Researcher: The target is an acetyltransferase from Alphaproteobacteria.

Target sequence: MILRLTESRFDAALEDLTEILHACVQDGASIGFILPFSPDQARIYWQARVQPDVQSGALDLFVFYENERILGTVQLIPAAMPNQPHRADVAKLLVHPKARRQGLGRSLMVALQDRAIQLGRTLLVLDTRSSDPSRILYQSMGFQIAGEIPNYCRNPFRDRLEPTTYMFKNLG

Starting minibinder sequence: SNLNAVLDRESNQRLLRRLRRFFKRIGINDTEDVLEALDKKAGKVTVRDILSFLKKFFKLDPEAEKELERIMEDAVREHKRRQ

In silico complex, binder last:
Amino acid sequence: MILRLTESRFDAALEDLTEILHACVQDGASIGFILPFSPDQARIYWQARVQPDVQSGALDLFVFYENERILGTVQLIPAAMPNQPHRADVAKLLVHPKARRQGLGRSLMVALQDRAIQLGRTLLVLDTRSSDPSRILYQSMGFQIAGEIPNYCRNPFRDRLEPTTYMFKNLG
Amino acid sequence: SNLNAVLDRESNQRLLRRLRRFFKRIGINDTEDVLEALDKKAGKVTVRDILSFLKKFFKLDPEAEKELERIMEDAVREHKRRQ
């Protein structure tokens, strides 16, 4: 089951969201954090950076629930500037490393795209580490490569800078 | 025990109407996000899955939880009689 979390449901999801983020970073995901990365730091991200934006409506948060757990999440962030009422960003598509099926990521992206259409946000933009296998998922869903930026972010193991690939999809 | 059943569309809609009344009666009115998620999964999840999902996202006292379980059991029995 996929749920778009309202602020009233956020606390019920917090522990699972914390585990997903922490496990993904420990597994080497390039999602804005570097090692060492504690469970408390992961919890603070959700409470300090995400929860207020869910409350204000600046961010739509989707979760994948199965077998009494949240196993995946994704964020839709409508562009704030008045000249971009049609654009939104996709951020933090995360699937718990122990959840083995790519179907979770696709299901989350489908729900996010449906919401974007409801909001009139017909241009989706994201970036992903150029070597990240999630790029294959995005291309299979009709996202196109816009370009690559070298030296964009630090590897989570602090050993080098890595390029990012920007991608986009027109929904209508 | 029979909560492993998957309800058809009509039985799921009957359950959702009963759930909406149940939550309203116990003072929980912020339910549409959860009920919409359940509607989208009609015919695809067991009643046990629905129960676990509801217990995750609603804080219910023990009496309300027992009543929720009865609602689920009744939904399964009604579904089976209609087949």
């Amino acid at each position: 089951m996929i749920l778009r979390l309202t602020e009233s449901r956020f606390d019920a999801a917090l522990e699972d969201l914390t585990e997903i983020l922490h496990a993904c970073v420990q597994d080497g995901a390039s999602i804005g954090f570097i090692l060492p990365f504690s469970p408390d730091q992961a919890r603070i991200y959700w409470q300090a950076r995400v929860q207020p934006d869910v409350q204000s409506g600046a961010l739509d948060l989707f979760v994948f629930y199965e077998n009494e757990r949240i196993l995946g999440t994704v964020q839709l962030i409508p562009a704030a500037m008045p000249n971009q009422p049609h654009r939104a960003d996709v951020a933090k598509l995360l699937v718990h490393p122990k959840a083995r099926r790519q179907g979770l990521g696709r299901s989350l992206m489908v729900a996010l795209q449906d919401r974007a259409i409801q909001l009139g946000r017909t241009l989706l933009v994201l970036d992903t580490r150029s070597s990240d296998p999630s790029r294959i998922l995005y291309q299979s869903m009709g996202f196109q490569i816009a370009g690559e930026i070298p030296n964009y972010c630090r590897n989570p193991f602090r050993d080098r800078l890595e390029p990012t690939t920007y991608m986009f999809k027109n929904l209508g | 025990s029979n909560l492993n059943a998957v309800l058809d569309r009509e039985s799921n809609q009957r359950l959702l109407r009963r759930l909406r009344r149940f939550f309203k009666r116990i003072g929980i009115n912020d339910t549409e996000d959860v009920l919409e998620a359940l509607d989208k999964k009609a015919g695809k999840v067991t009643v046990r899955d629905i129960l676990s999902f509801l217990k995750k996202f609603f804080k219910l006292d023990p009496e309300a939880e027992k009543e929720l379980e009865r609602i689920m059991e009744d939904a399964v029995r009604e579904h089976k009689r209609r087949q």

Modeller: The structures and binding effects here are all model predictions, so experiments might show something different.

Researcher: The first trial is p.Leu38Met+p.Lys56Asn. Binder Leu38 rests against target Met1, while binder Lys56 forms a salt bridge with target Asp16, hydrogen-bonds to the Ala12 backbone and touches Tyr65. Is the pair likely to make the binder stickier?

Modeller: No, it is predicted to be far less sticky, with no reliable bound pose. Asparagine is short and uncharged, so losing the salt bridge may contribute, but the two substitutions cannot be separated.

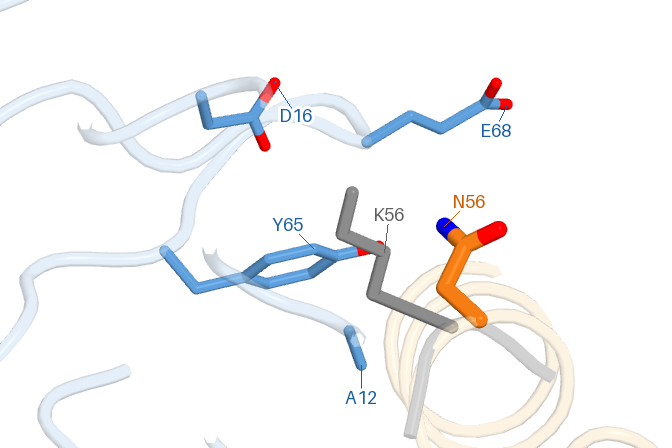
Binder p.Lys56Asn overlaid on the parent pose, with the old side chain gray, the new one orange, and target Ala12, Asp16, Tyr65 and Glu68 blue. Each close-up shows one of several predicted models, with close polar atoms joined by dashes; the description keeps to bonds found in a majority of the models.

Researcher: Asp33, in the binder's second helix, touches target Leu3 and Thr6 and forms a salt bridge with Arg9. How would you classify p.Asp33Pro?

Modeller: Strongly affinity-reducing, by prediction, and no convincing complex emerges. Proline removes the charge that pairs with target Arg9 and restricts the backbone, and either effect could be costly here.

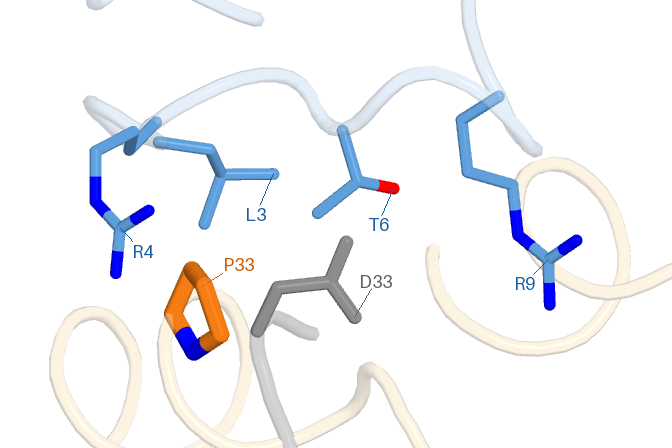
Binder p.Asp33Pro beside target Leu3, Arg4, Thr6 and Arg9.

Researcher: Val76, in the binder's fourth helix, has no lasting contact with the target. How does p.Val76Glu affect the bound state?

Modeller: The modelled bound state is essentially unaltered. Glutamate finds no steady partner either, which probably explains why the added charge matters little. It is not carried forward.

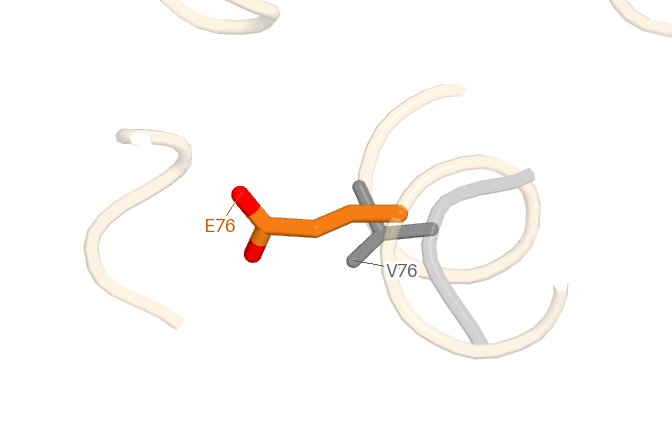
Binder p.Val76Glu, with no target residue near enough to draw.

Researcher: Binder Phe58, in a loop, lies against target Arg9. Might p.Phe58Tyr be expected to bind more poorly?

Modeller: No, predicted binding is similar, and the parent sequence stays. Tyrosine still meets target Arg9, plausibly because the aromatic ring is preserved. Binder Asp33 switches its salt bridge from target Arg9 to Arg4, and binder Val34 replaces it against target Leu3.

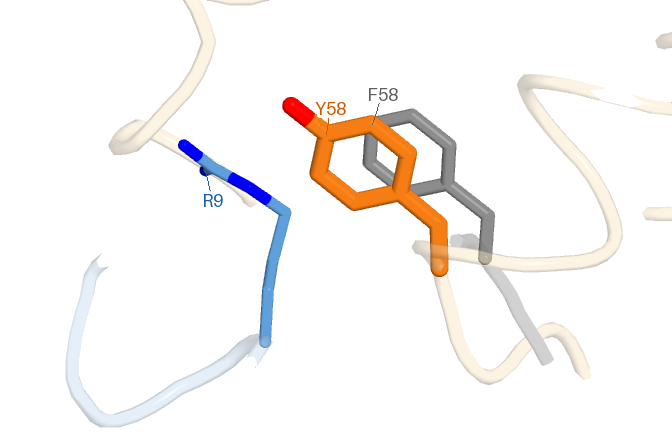
Binder p.Phe58Tyr beside target Arg9.

Researcher: Binder Asp49, in the third helix, grazes target Met1, and binder His79, in the fourth, has no steady partner. Does p.Asp49Glu+p.His79Asp give better affinity than the parent sequence?

Modeller: No, computed affinity is about equal, and neither is kept. Binder Val34 picks up target Leu3, but the substituted positions remain as marginal to the interface as before, which may be why little changes.

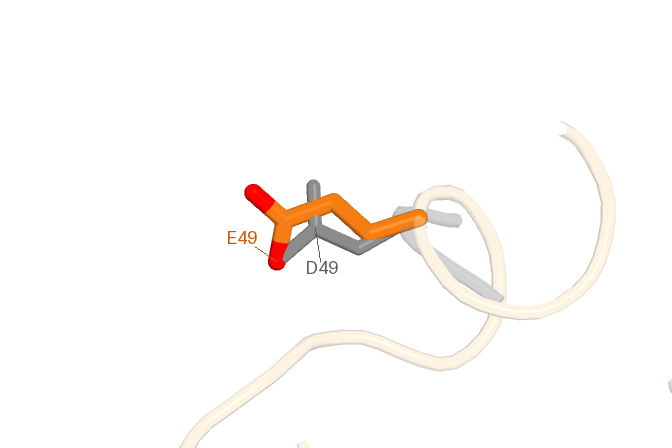
Binder p.Asp49Glu, with no target residue close enough to show.

Researcher: The binder's loop residue Asp30 hydrogen-bonds to target Ser8 and holds Arg9 through a salt bridge and a backbone hydrogen bond. Binder Phe53 contacts target Met1, Leu3 and Tyr65, with a backbone hydrogen bond to the last. Is p.Asp30Gln+p.Phe53Trp a gain, a loss or neutral?

Modeller: A large predicted loss, leaving the binder's placement uncertain. Glutamine lacks the negative charge and tryptophan may crowd its neighbours, so either could be responsible.

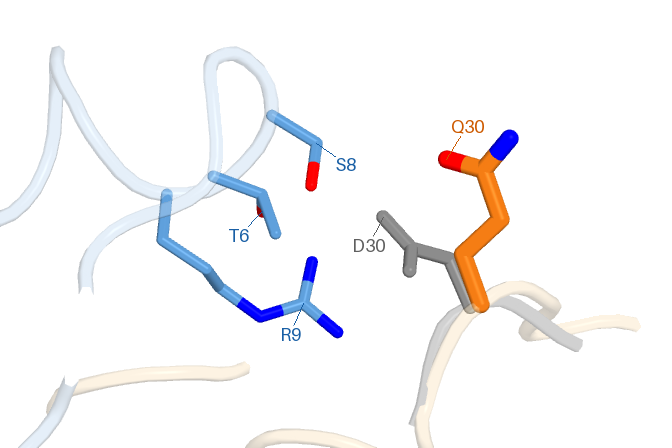
Binder p.Asp30Gln overlaid on the parent pose, near target Thr6, Ser8 and Arg9.

Researcher: With p.Asp33Ala, the binder swaps the aspartate that meets target Leu3, Thr6 and Arg9 for alanine. Is it likely to be stickier?

Modeller: No, far less sticky in the prediction, with no dependable pose. Alanine suits helices, so this suggests that the aspartate side chain itself matters in this parent sequence, and that proline's rigidity need not explain the earlier loss.

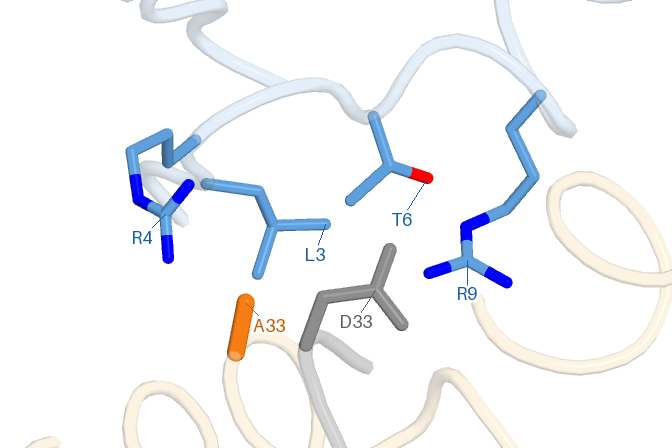
Binder p.Asp33Ala beside target Leu3, Arg4, Thr6 and Arg9.

Researcher: How would you classify p.Asp30Ala, which changes only the binder loop residue bonded to target Ser8 and Arg9?

Modeller: As strongly affinity-reducing in the model, which cannot place the binder reliably. Alanine offers neither a charge nor a side-chain hydrogen bond, so the carboxylate probably anchors this loop.

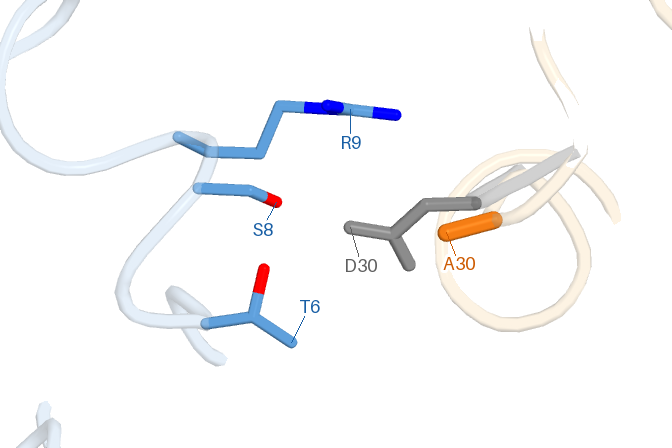
Binder p.Asp30Ala overlaid on the parent pose, near target Thr6, Ser8 and Arg9.

Researcher: Lys56, in the binder's third helix, engages target Ala12, Asp16 and Tyr65. What is the impact of p.Lys56Phe on the bound state?

Modeller: It is predicted to be stabilised, and this variant becomes the parent sequence. Phenylalanine gives up the polar bonds and lies against target Tyr65, Glu68 and Ile70. Burying a ring beside tyrosine and isoleucine apparently more than repays the lost salt bridge, something the small, polar asparagine is unlikely to do.

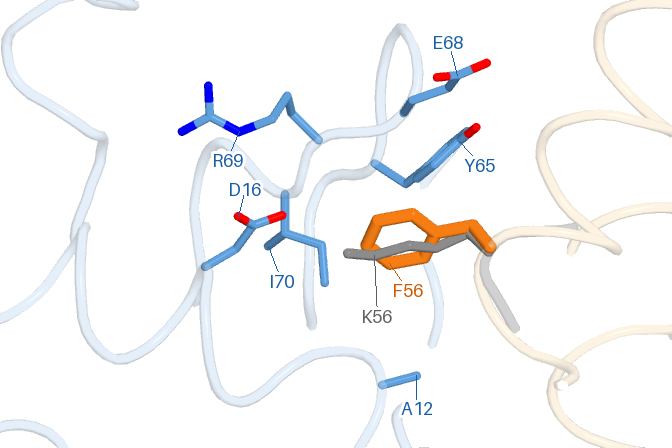
Binder p.Lys56Phe among target Ala12, Asp16, Tyr65, Glu68, Arg69 and Ile70.

Researcher: Binder Asp49 skims target Met1, and binder Phe58 leans on target Arg9. Might p.Asp49Leu+p.Phe58Tyr bind more poorly?

Modeller: Yes, much poorer binding is expected. The leucine settles against target Met1 and binder Asp30 gains a hydrogen bond to target Thr6, but the tyrosine hardly reaches Arg9. These shifts do not explain so large a drop, especially as p.Phe58Tyr alone is neutral in the starting sequence.

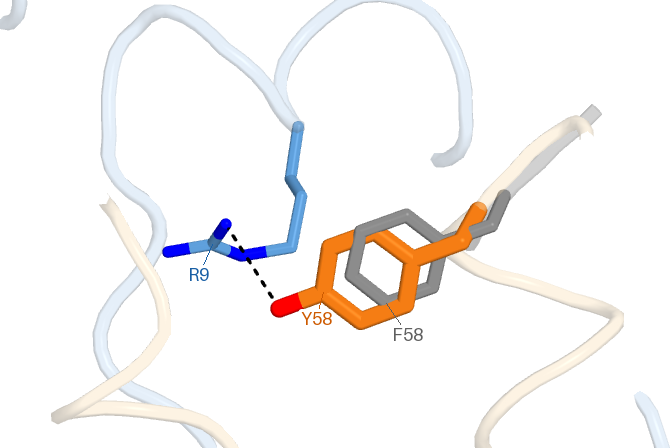
Binder p.Phe58Tyr next to target Arg9.

Researcher: Binder Asp33 now hydrogen-bonds to target Thr6 as well as meeting Leu3 and Arg9. Binder Phe57 nestles among target Leu3, Leu5, Arg9, Ala12 and Tyr65. Does p.Asp33Leu+p.Phe57Ser give better affinity?

Modeller: No, far poorer predicted affinity, without a credible pose. Serine probably leaves the ring's largely hydrophobic site unfilled, while leucine cannot make aspartate's polar bonds. The share of each is unknown.

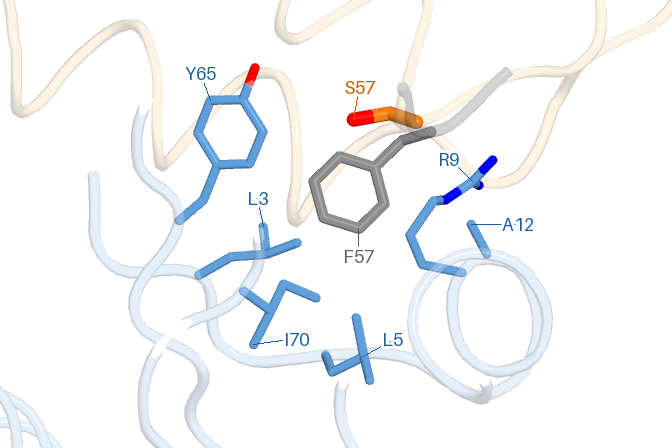
Binder p.Phe57Ser overlaid on the parent pose, among target Leu3, Leu5, Arg9, Ala12, Tyr65 and Ile70.

Researcher: Next is p.Asp33Pro+p.Asp49Glu, replacing the binder aspartate bonded to target Thr6 and Arg9 and the one that brushes Met1. Gain, loss or neutral?

Modeller: A large predicted gain, and both enter the parent sequence. Proline sits against target Arg4, while glutamate still only brushes Met1. Binder Val34 meets target Leu3, and binder Asp30 trades its hydrogen bonds with target Ser8 and Arg9 for one with Thr6.

Proline may help reseat this stretch of the binder. Yet alone in the starting sequence it is heavily disfavoured, so its effect seems to depend on binder Phe56, Glu49 or both.

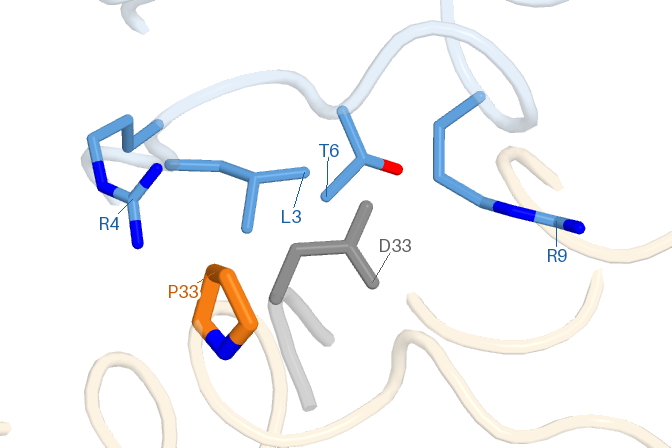
Binder p.Asp33Pro facing target Leu3, Arg4, Thr6 and Arg9.

Researcher: Binder Phe56 contacts target Tyr65, Glu68 and Ile70, and binder Phe58 contacts target Arg9. How would you classify p.Phe56Lys+p.Phe58Ile?

Modeller: Affinity-reducing, as modelled. Lysine recovers its bonds to target Ala12 and Asp16, and binder Asn29 and Ser52 add hydrogen bonds. However, isoleucine scarcely reaches target Arg9, and binder Phe57 loses that contact. The polar gains seem not to make up for the lost aromatic packing.

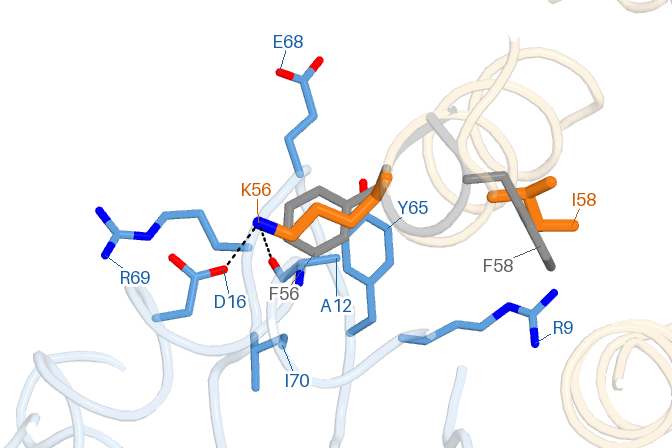
Binder p.Phe56Lys+p.Phe58Ile with target Arg9, Ala12, Asp16, Tyr65, Glu68 and Ile70.

Researcher: Binder Pro33 touches target Arg4, while the binder's loop residue Lys59 has no regular partner. Might p.Pro33Phe+p.Lys59Asp bind more poorly?

Modeller: Yes, far poorer binding is expected, and no clear pose results. Phenylalanine may not fit where compact proline does, although the charge reversal at binder position 59 could also contribute.

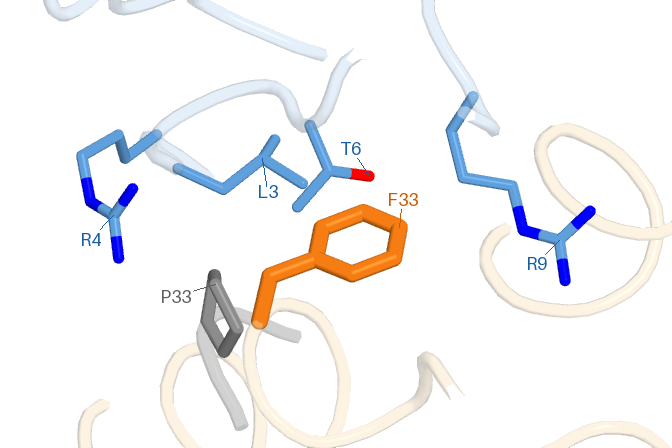
Binder p.Pro33Phe beside target Leu3, Arg4, Thr6 and Arg9.

Researcher: Leu38 and Lys41, in the binder's second helix, both rest on target Met1. Does p.Leu38Ile+p.Lys41Ser give better affinity than the parent sequence?

Modeller: Yes, predicted affinity is better, and both are carried forward. Each new residue still touches target Met1, and binder Ile50 joins them. Binder Asp30 regains its hydrogen bond to target Ser8 but loses the Arg9 salt bridge. The reshaped pair may let the methionine nest more closely, though neither substitution can be credited alone.

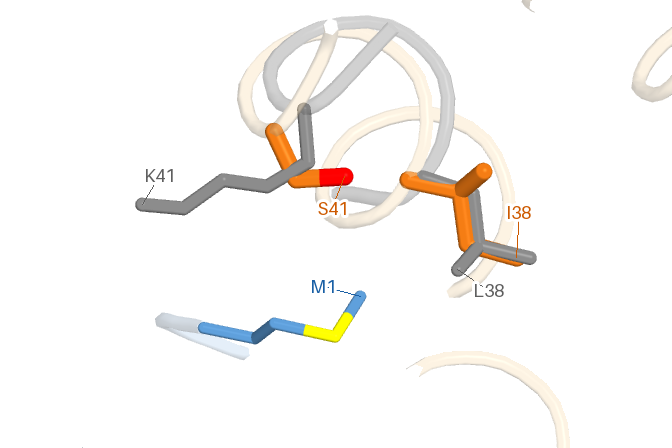
Binder p.Leu38Ile+p.Lys41Ser around target Met1.

Researcher: Binder Ser41 touches target Met1, and binder Glu49 now hydrogen-bonds to the backbone of target Asn67. How does p.Ser41Met+p.Glu49Ser affect the bound state?

Modeller: It is greatly destabilised in the prediction. Binder Met41 contacts target Met1, but binder Ile38 and Ile50 no longer do. Binder Ser49 only skims that residue and lacks the bond to target Asn67. The longer side chain may displace its neighbours, while serine is probably too short to replace glutamate.

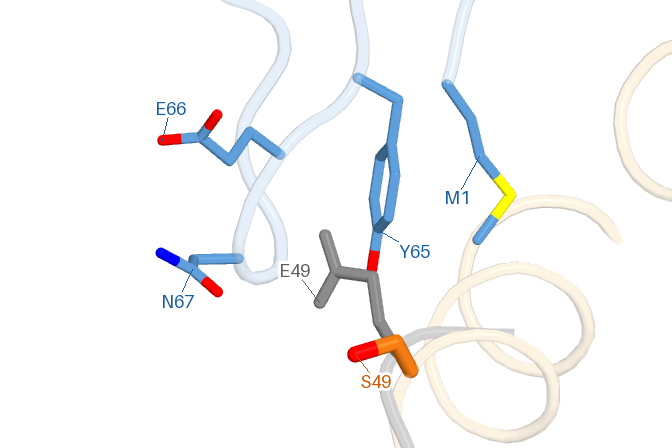
Binder p.Glu49Ser near target Met1, Tyr65, Glu66 and Asn67.

Researcher: Binder Pro33 and Ser41 meet target Arg4 and Met1, respectively. Is p.Pro33Trp+p.Ser41Ile likely to make the binder stickier?

Modeller: No, it is expected to be much less sticky, with no trustworthy bound arrangement. Both substitutions add bulk at the interface, so crowding at either site is plausible.

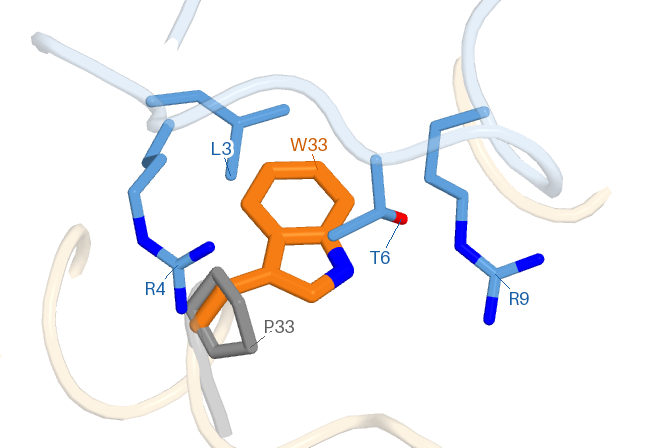
Binder p.Pro33Trp overlaid on the parent pose, near target Leu3, Arg4, Thr6 and Arg9.

Researcher: Binder Asp30 hydrogen-bonds to target Thr6 and Ser8, and binder Phe57 lies among target Leu3, Leu5, Arg9, Tyr65 and Ile70. How would you classify p.Asp30His+p.Phe57Trp?

Modeller: Strongly affinity-reducing, by prediction. Tryptophan additionally reaches target Ala12, Ala13 and Val63, but histidine makes only a backbone hydrogen bond to Arg9. Binder Val45 and Ile50 leave target Met1, and binder Phe53 loses its backbone bond to target Tyr65. Wider contact at one site may come at the expense of the overall fit, or losing the aspartate may dominate.

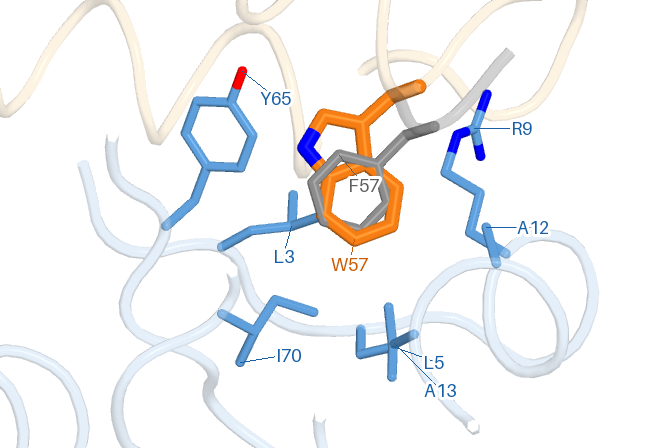
Binder p.Phe57Trp among target Leu3, Leu5, Arg9, Ala12, Ala13, Tyr65 and Ile70.

Researcher: Which design ranks best overall?

Modeller: The one carrying p.Asp33Pro+p.Leu38Ile+p.Lys41Ser+p.Asp49Glu+p.Lys56Phe. It is predicted to bind far better than the starting sequence, and its interface is modelled with confidence.

Its sequence: SNLNAVLDRESNQRLLRRLRRFFKRIGINDTEPVLEAIDKSAGKVTVREILSFLKFFFKLDPEAEKELERIMEDAVREHKRRQ

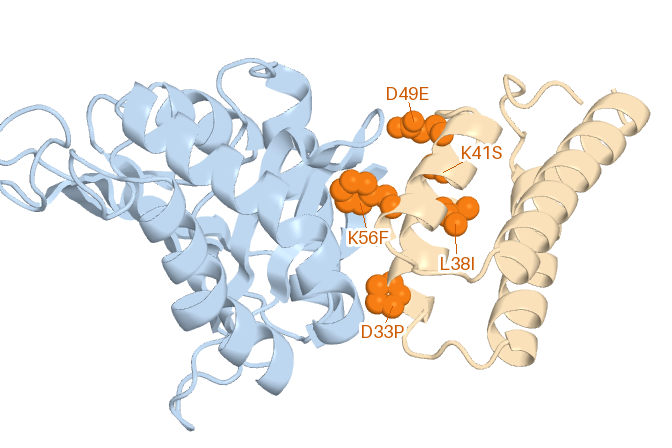
The whole final complex, with the target pale blue, the binder pale orange and side chains that differ from the start as orange spheres.

Researcher: What does this target want from a binder?

Modeller: The predictions favour an aromatic face on the binder's third helix, with Phe53, Phe56 and Phe57 covering the target's strand residues Leu3, Tyr65 and Ile70, and binder Phe58 beside target Arg9. They favour surrounding target Met1 with binder Ile38, Val45, Ile50, Phe53 and a small Ser41. For polar anchoring, they prefer binder Asp30 at target Thr6 and Ser8. The best design also links binder Glu49 to the backbone of target Asn67, and binder Lys40 to target Asp114.

Binder position 33 depends on context, with aspartate favoured in the starting sequence and proline alongside Phe56 and Glu49. The predictions argue against replacing Asp30 and, on the evidence of paired substitutions only, against bulky residues at 33, enlarging Ser41, or exchanging Phe53 or Phe57.